# Changing a nanobody against holo-[acyl-carrier-protein] synthase

The target was holo-[acyl-carrier-protein] synthase from Thiotrichales: MIIGIGVDIAKVSRFEKVLERHGERFVERILHPNEQNRYQTHGQPLSFFAKRYAAKEALSKALGTGIAKGVNFNEIEVRQDENGRPFLVLHESTLEVANKLGVKNLFLSLSDEQEYAIANVVLEG

The starting nanobody, numbered sequentially rather than by an antibody scheme, was: QVQLVESGGGLVQAGGSLRLSCAASGFTIGPLEMYWYRQAPGKEREWVAAINWNGKEIEYADSVKGRFTISRDNAKNTVYLQMNSLKPEDTAVYYCYVFRSDEYWGQGTQVTVSA

Predicted starting complex, target first:
Amino acid sequence: MIIGIGVDIAKVSRFEKVLERHGERFVERILHPNEQNRYQTHGQPLSFFAKRYAAKEALSKALGTGIAKGVNFNEIEVRQDENGRPFLVLHESTLEVANKLGVKNLFLSLSDEQEYAIANVVLEG
Amino acid sequence: QVQLVESGGGLVQAGGSLRLSCAASGFTIGPLEMYWYRQAPGKEREWVAAINWNGKEIEYADSVKGRFTISRDNAKNTVYLQMNSLKPEDTAVYYCYVFRSDEYWGQGTQVTVSA
């Protein structure tokens, strides 16, 4: 049974100024520690960041909460499998929220063009 | 829609105090890092203070450290800046700032510190 669906579009250039202004501090608030390591060495850090931001917003919309009510940005991890396919891992209070809603499976699709990143999340119970 | 509205500015003598408020509407500030900036006449907008979502991690610009205190009340969806020991150099328009998919700024509140 589908519990929720969420989509988010992020304009990549919108992150440029906030990352310039607040860099490490802002990254730590949005990215999970595992994502932070990848961000620091990534060849296209704006696109990397925008995709993860979109994924986390899409997940929060699929939960029906938004980033609120125990759902936090840096508790939503976009991880990659050995083939480079992205998937979601939830942590701490965000995981607890998902479990309370009966979520058993999470599905993530990411795409980007130069200007935009798109994330789609489906939650299955 | 996202809105930030600052209030509490005014004219004060050097050594005085003011408390600024930033009320947010159209979103909840609860999970978000919130910031104060200021812009003096003819100068670039500069960062003043930051506070994380739970209030445990706070940072200040060196020029205001020990004099200004940022705080938040998530139940009232409001961020505060307590400004003590004010100096003429603190004269500026003070802005509240947040990032949520885009940058959002308040309209600003004027603080004028007379010698």

All structures and binding effects described here were computed, not measured.

Mutant 1. F99L/S101E/D102R changed CDR3. The binder's F99 sat among target R14, F15, V18, F26 and Y53, its S101 hydrogen-bonded to target Y53 and E57, and its D102 formed a salt bridge with target R14. Predicted affinity decreased sharply, and no reliable binding mode emerged. Leucine may have underfilled the largely hydrophobic pocket, while both new charges would have faced like charges.

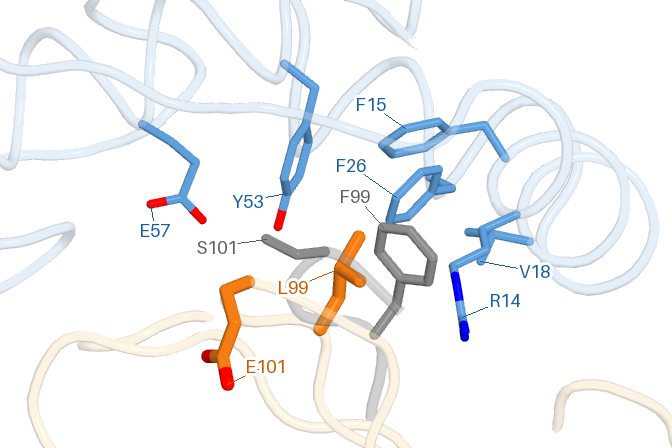
F99L and S101E near target F15, F26, Y53 and E57, with old side chains gray, new ones orange and target residues blue. These views use one predicted model apiece and draw its polar contacts as dashes; the text goes by what most predictions agree on, which may be fewer bonds.

Mutant 2. L32Y/E57K/S101G touched all three CDRs. L32 rested against target F73, the binder's E57 paired with target R29 and made a backbone hydrogen bond to R25, and S101 bonded to target Y53 and E57. This set was expected to hurt. The complex was too uncertain to read, but lysine beside target arginines and a bulkier residue 32 were plausible causes.

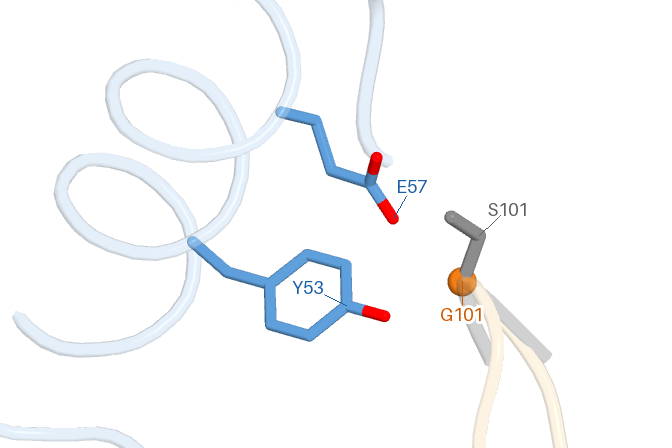
S101G beside target Y53 and E57.

Mutant 3. In I58P/E59L/Y97K, the main contact at stake was the salt bridge from CDR2's E59 to target R25. I58 only grazed that arginine, and Y97 brushed target V18 and H22. The result was a large decrease in predicted affinity, without a dependable placement. Leucine could not keep the bridge, and proline may have distorted the strand.

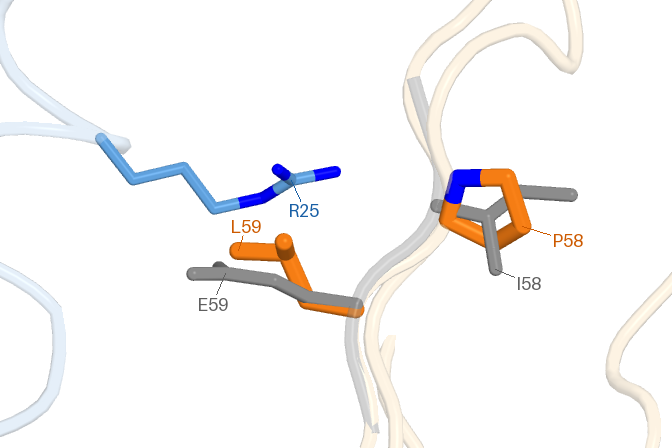
E59L and I58P near target R25, laid onto the earlier design's pose.

Mutant 4. P31N/E57R/Y97I/F99P replaced P31, which lay against target I67, and the binder's E57, which paired with target R29. It also replaced the lightly engaged Y97 and the pocket residue F99. These changes were expected to hurt badly, and the binder found no convincing position. Proline probably left the pocket empty, and arginine may have repelled target R29.

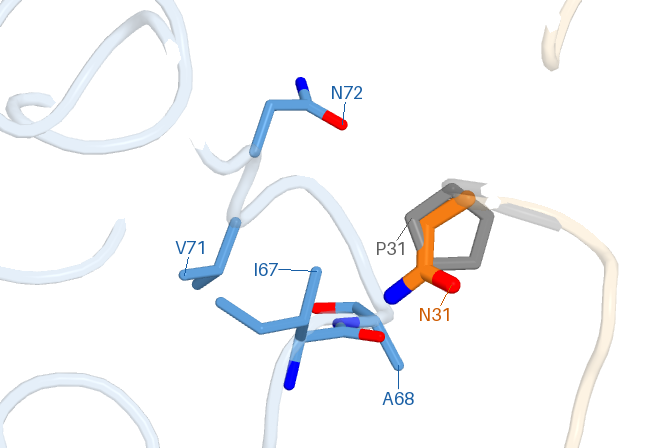
P31N with target I67, A68, V71 and N72, laid onto the earlier design's pose.

Mutant 5. E33W/F99M/R100N/E103D altered F99 and several charged residues: E33 bridged to target R25 and R29, R100 to target E57, and E103 to target R21. Predicted affinity decreased steeply, leaving no trustworthy structure. Removing salt bridges while trading the pocket's ring for a flexible chain may have been too much at once.

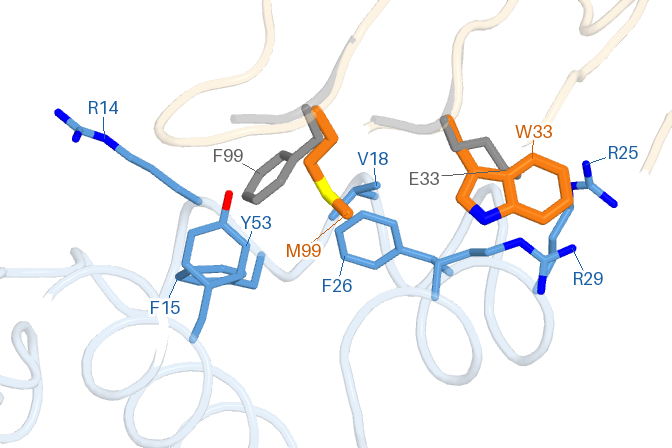
F99M and E33W with target F15, R25, F26, R29 and Y53, laid onto the earlier design's pose.

Mutant 6. I51E/E57A/R100H/D102W changed I51, which just reached target R25, along with the binder's E57, R100 and D102, the partners of target R29, E57 and R14 respectively. Again the changes were expected to hurt greatly, and the docking was unresolved. Lost charge pairs could have contributed, as could an acid at position 51, which usually faces the nanobody's core.

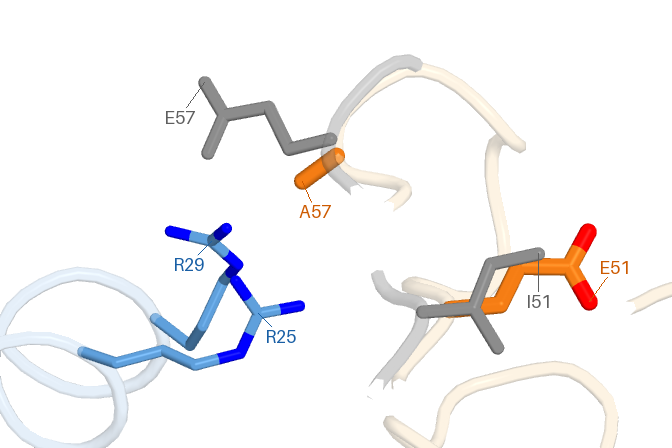
E57A and I51E near target R25 and R29.

Mutant 7. M34T/W53N/S101R/D102Q changed two binder residues with no lasting target contact, M34 and W53. It also changed S101, bonded to target Y53 and E57, and D102, paired with target R14. Predicted affinity increased, making this the best design so far. R101 bridged to target D8 and E57 and lay against Y53, despite the nearby positive K61. The binder's N53 hydrogen-bonded to target N72, Q102 only skimmed target R14, and T34 made no steady contact. Arginine's reach into the acidic pair probably outweighed the lost bridge, though no change was tested alone.

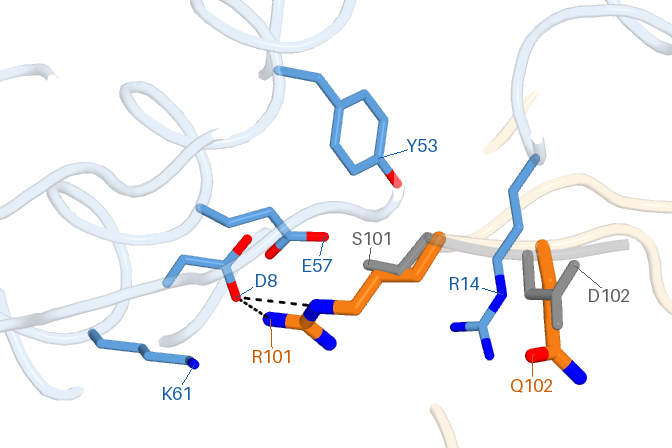
S101R and D102Q with target D8, R14, Y53, E57 and K61.

Mutant 8. Built on mutant 7, P31A/L32F/Y35E/R101S altered the CDR1 residues lying against target I67 and A68 (P31), F73 (L32) and H22 (Y35). It also undid the arginine that bridged to target D8 and E57. A large decrease in predicted affinity followed, with no credible arrangement of the complex. Serine had been tolerated at 101 in the starting design, so the CDR1 changes likely shared the blame.

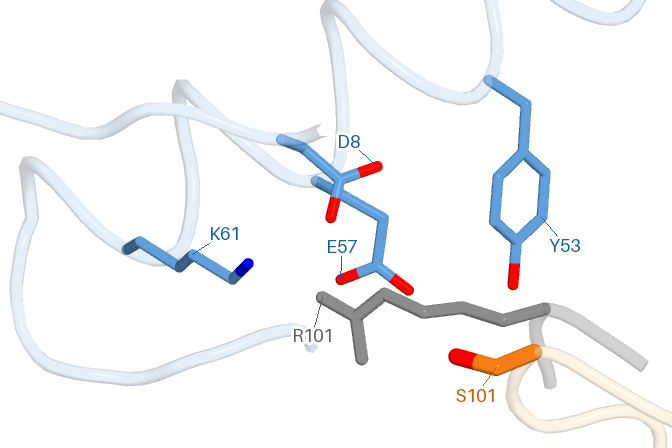
R101S beside target D8, Y53, E57 and K61.

Mutant 9. A50L/N53R/E59Q stayed within CDR2, where A50 touched target R25, N53 bonded to target N72, and E59 formed a salt bridge with R25. The combination was expected to hurt. L50 and R53 kept their predecessors' partners, but Q59 hardly reached target R25. The binder's E33 and E57 also lost contacts with that arginine, and its N52 came away from target R29. The missing charge or the bulkier leucine may have loosened this whole patch.

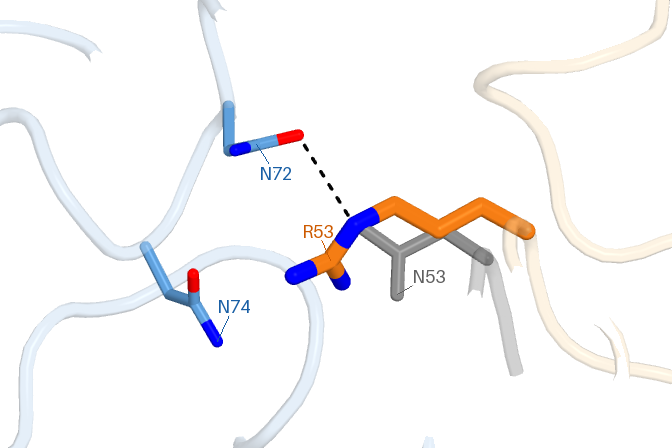
N53R next to target N72 and N74.

Mutant 10. E33D/E57K/R101G/Q102D changed the binder's E33 and E57, both engaged with target R25 and R29. It also removed R101 from target D8 and E57 and replaced Q102, at the edge of target R14. Predicted affinity decreased. The shorter D33 held only target R29, and K57 paired with target E28 but sat close to the positive R29. G101 kept just a backbone bond to target Y53. D102 regained its bridge to target R14 and Y35 met target R25, apparently too little to cover the losses.

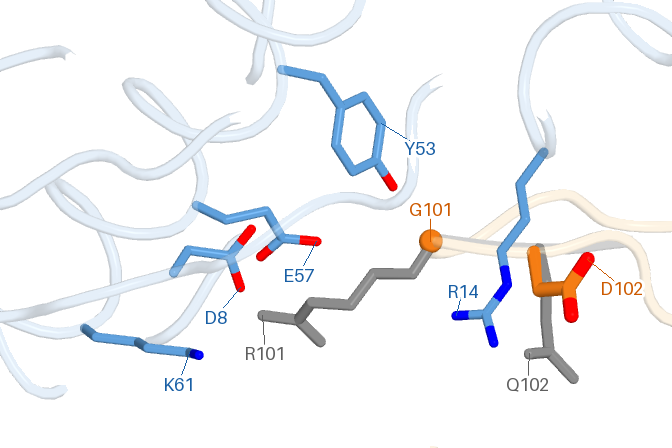
R101G and Q102D with target D8, R14, Y53, E57 and K61.

Mutant 11. E59I/F99Y/R101M replaced E59, the partner of target R25, F99 in the pocket, and R101, the partner of target D8 and E57. This was expected to hurt severely, and no clear binding mode remained. Neither isoleucine nor methionine could form salt bridges, and tyrosine's hydroxyl may have suited the pocket poorly.

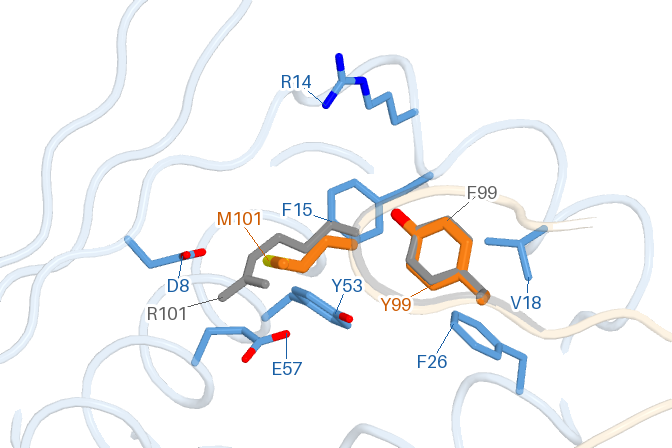
F99Y and R101M with target D8, F15, F26, Y53 and E57, laid onto the earlier design's pose.

Mutant 12. P31D/L32Y/E33Y/E103I rewrote the CDR1 stretch that met target I67, A68, F73, R25 and R29, and changed E103, which paired with target R21. Predicted affinity decreased by a wide margin. With the placement uncertain, the cause could only be guessed: the loss of both glutamates, or crowding from adjacent tyrosines.

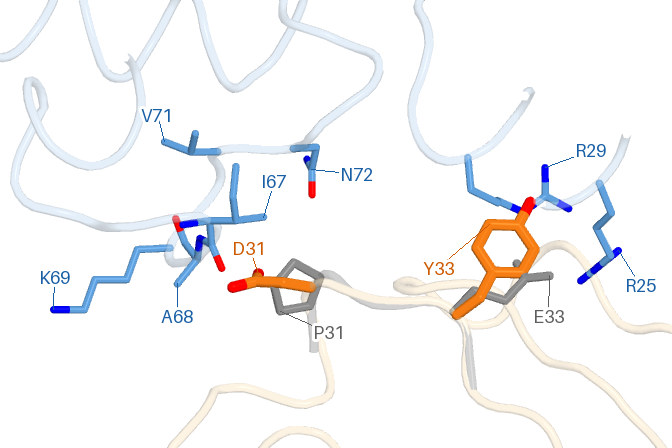
E33Y and P31D with target R25, R29, I67 and A68, laid onto the earlier design's pose.

Mutant 13. P31L/I58L/F99Y/R100Y changed P31, against target I67 and A68, and I58, at the fringe of target R25. In CDR3 it changed the pocket's F99 and also R100, which touched target I67 and bridged to E57. The set was expected to hurt a great deal and gave no reliable complex. F99Y had now appeared in two large losses, although always alongside a removed arginine.

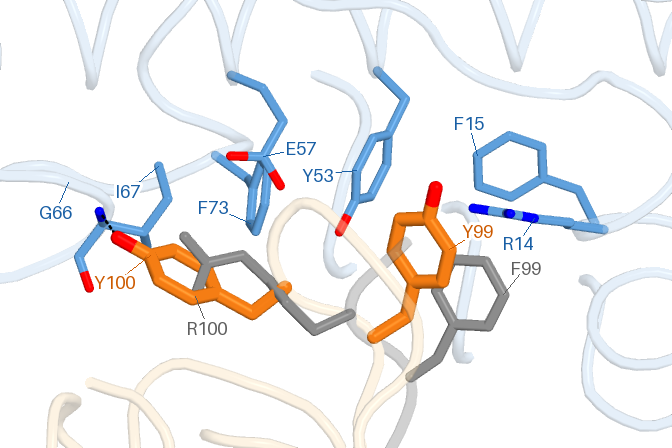
F99Y and R100Y with target R14, F15, Y53, E57 and I67.

Mutant 14. I29V/Y35L/E57Q changed I29, which had no steady target contact, Y35, which leaned on target H22, and the binder's E57, which engaged target R25 and R29. Predicted affinity increased greatly, and this replaced mutant 7 as the best design so far. The binder shifted on the target. V29 met target G66, L35 brushed target R25 and R29, and Q57 hydrogen-bonded to target R29, N74 and E75. The binder's W47, N52 and N53 gained contacts with target R25, N72 and A68 respectively, while P31 left target I67 and E33 left R25. The smaller leucine may have allowed the move, and glutamine, both a donor and an acceptor, suited the mixed charges around it.

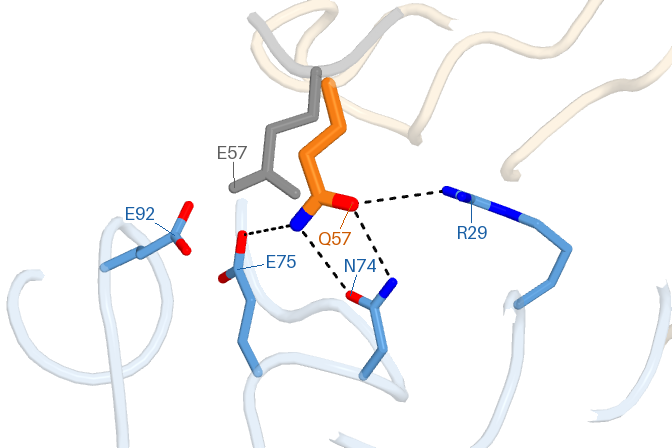
E57Q with target R29, N74, E75 and E92, the old binder laid onto the new pose.

Mutant 15. Starting from mutant 14, L35Y/N53W/R101G changed L35, lightly touching target R25 and R29, and R101, bridged to target D8 and E57. It also changed N53, which hydrogen-bonded to target N72 and the backbone of G70 and V71. Predicted affinity decreased heavily. The binder moved again, losing contacts from V29, N52 and N54, though R100 settled against target E57. Y35 only grazed target F26 and R29. The binder's W53 lay along target A68 to G70 but kept only the bond to V71, and G101 had no salt bridges. Losing these polar anchors was the likely cost.

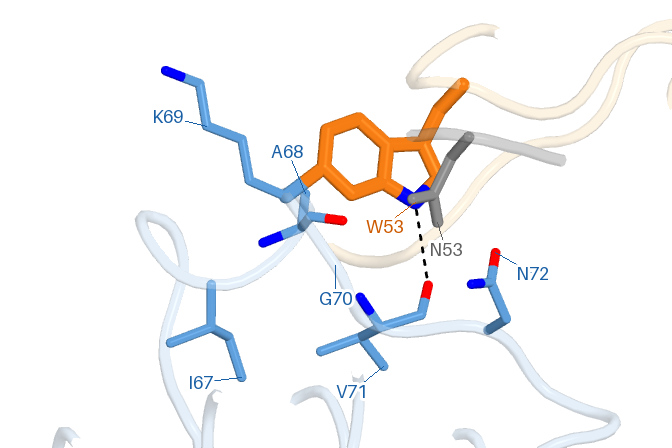
N53W along the target loop from I67 to N72.

Mutant 16. Also built on mutant 14, L32P/K56R/F99W changed L32 and K56, which just reached target I67 and S93 respectively, and F99, seated among target F15, V18, F26 and Y53. The changes were expected to help and were kept. W99 retained those neighbors, added target R14 and hydrogen-bonded to Y53. R56 rested on target S93 and bridged to E96, while P32 made no lasting contact. L35 closed on target R29 and R100 bonded to the backbone of target I67, though R101 lost its backbone bond to target Y53. A fuller pocket and the new salt bridge could each explain the gain.

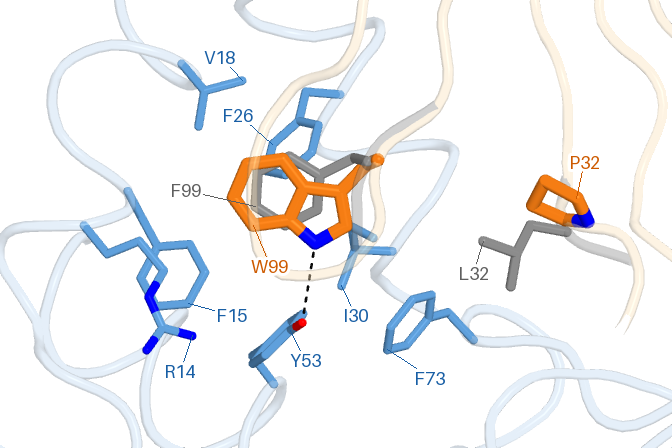
F99W and L32P with target R14, F15, V18, F26, Y53 and F73.

Mutant 16 was the best design overall, combining its own changes with those of mutants 7 and 14. Its interface was modelled with confidence, and its predicted affinity was far above that of the start: QVQLVESGGGLVQAGGSLRLSCAASGFTVGPPETLWYRQAPGKEREWVAAINNNGRQIEYADSVKGRFTISRDNAKNTVYLQMNSLKPEDTAVYYCYVWRRQEYWGQGTQVTVSA

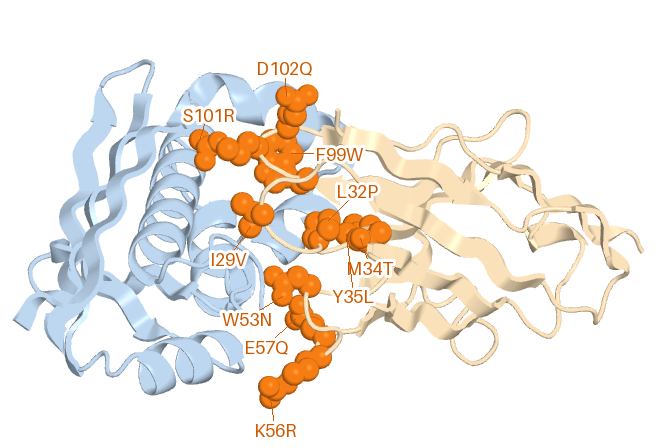
The final complex, with the target pale blue, the binder pale orange and side chains that differ from the start as orange spheres.

Because changes always came in groups, the lessons for single positions were inferences. The predictions favored a large aromatic at binder position 99, ideally tryptophan, in the pocket formed by target R14, F15, V18, F26 and Y53. They favored arginine at 101 for target D8 and E57, at 100 for the I67 backbone, and at 56 for E96. Amides suited binder positions 53 and 57, facing the target's G70 to N72 loop and its R29 and N74. Glutamates at binder 33 and 59 paired with target R29, with a compact leucine at 35 alongside. The binder's Y37, Y97 and W105 surrounded target H22, and its W47 covered R25.

The predictions disfavored mutants with a nonaromatic residue or tyrosine at binder position 99, a positive charge at 57, an aromatic at 32, or no arginine at 100. The same held for those that gave up R101 or either glutamate at 33 and 59.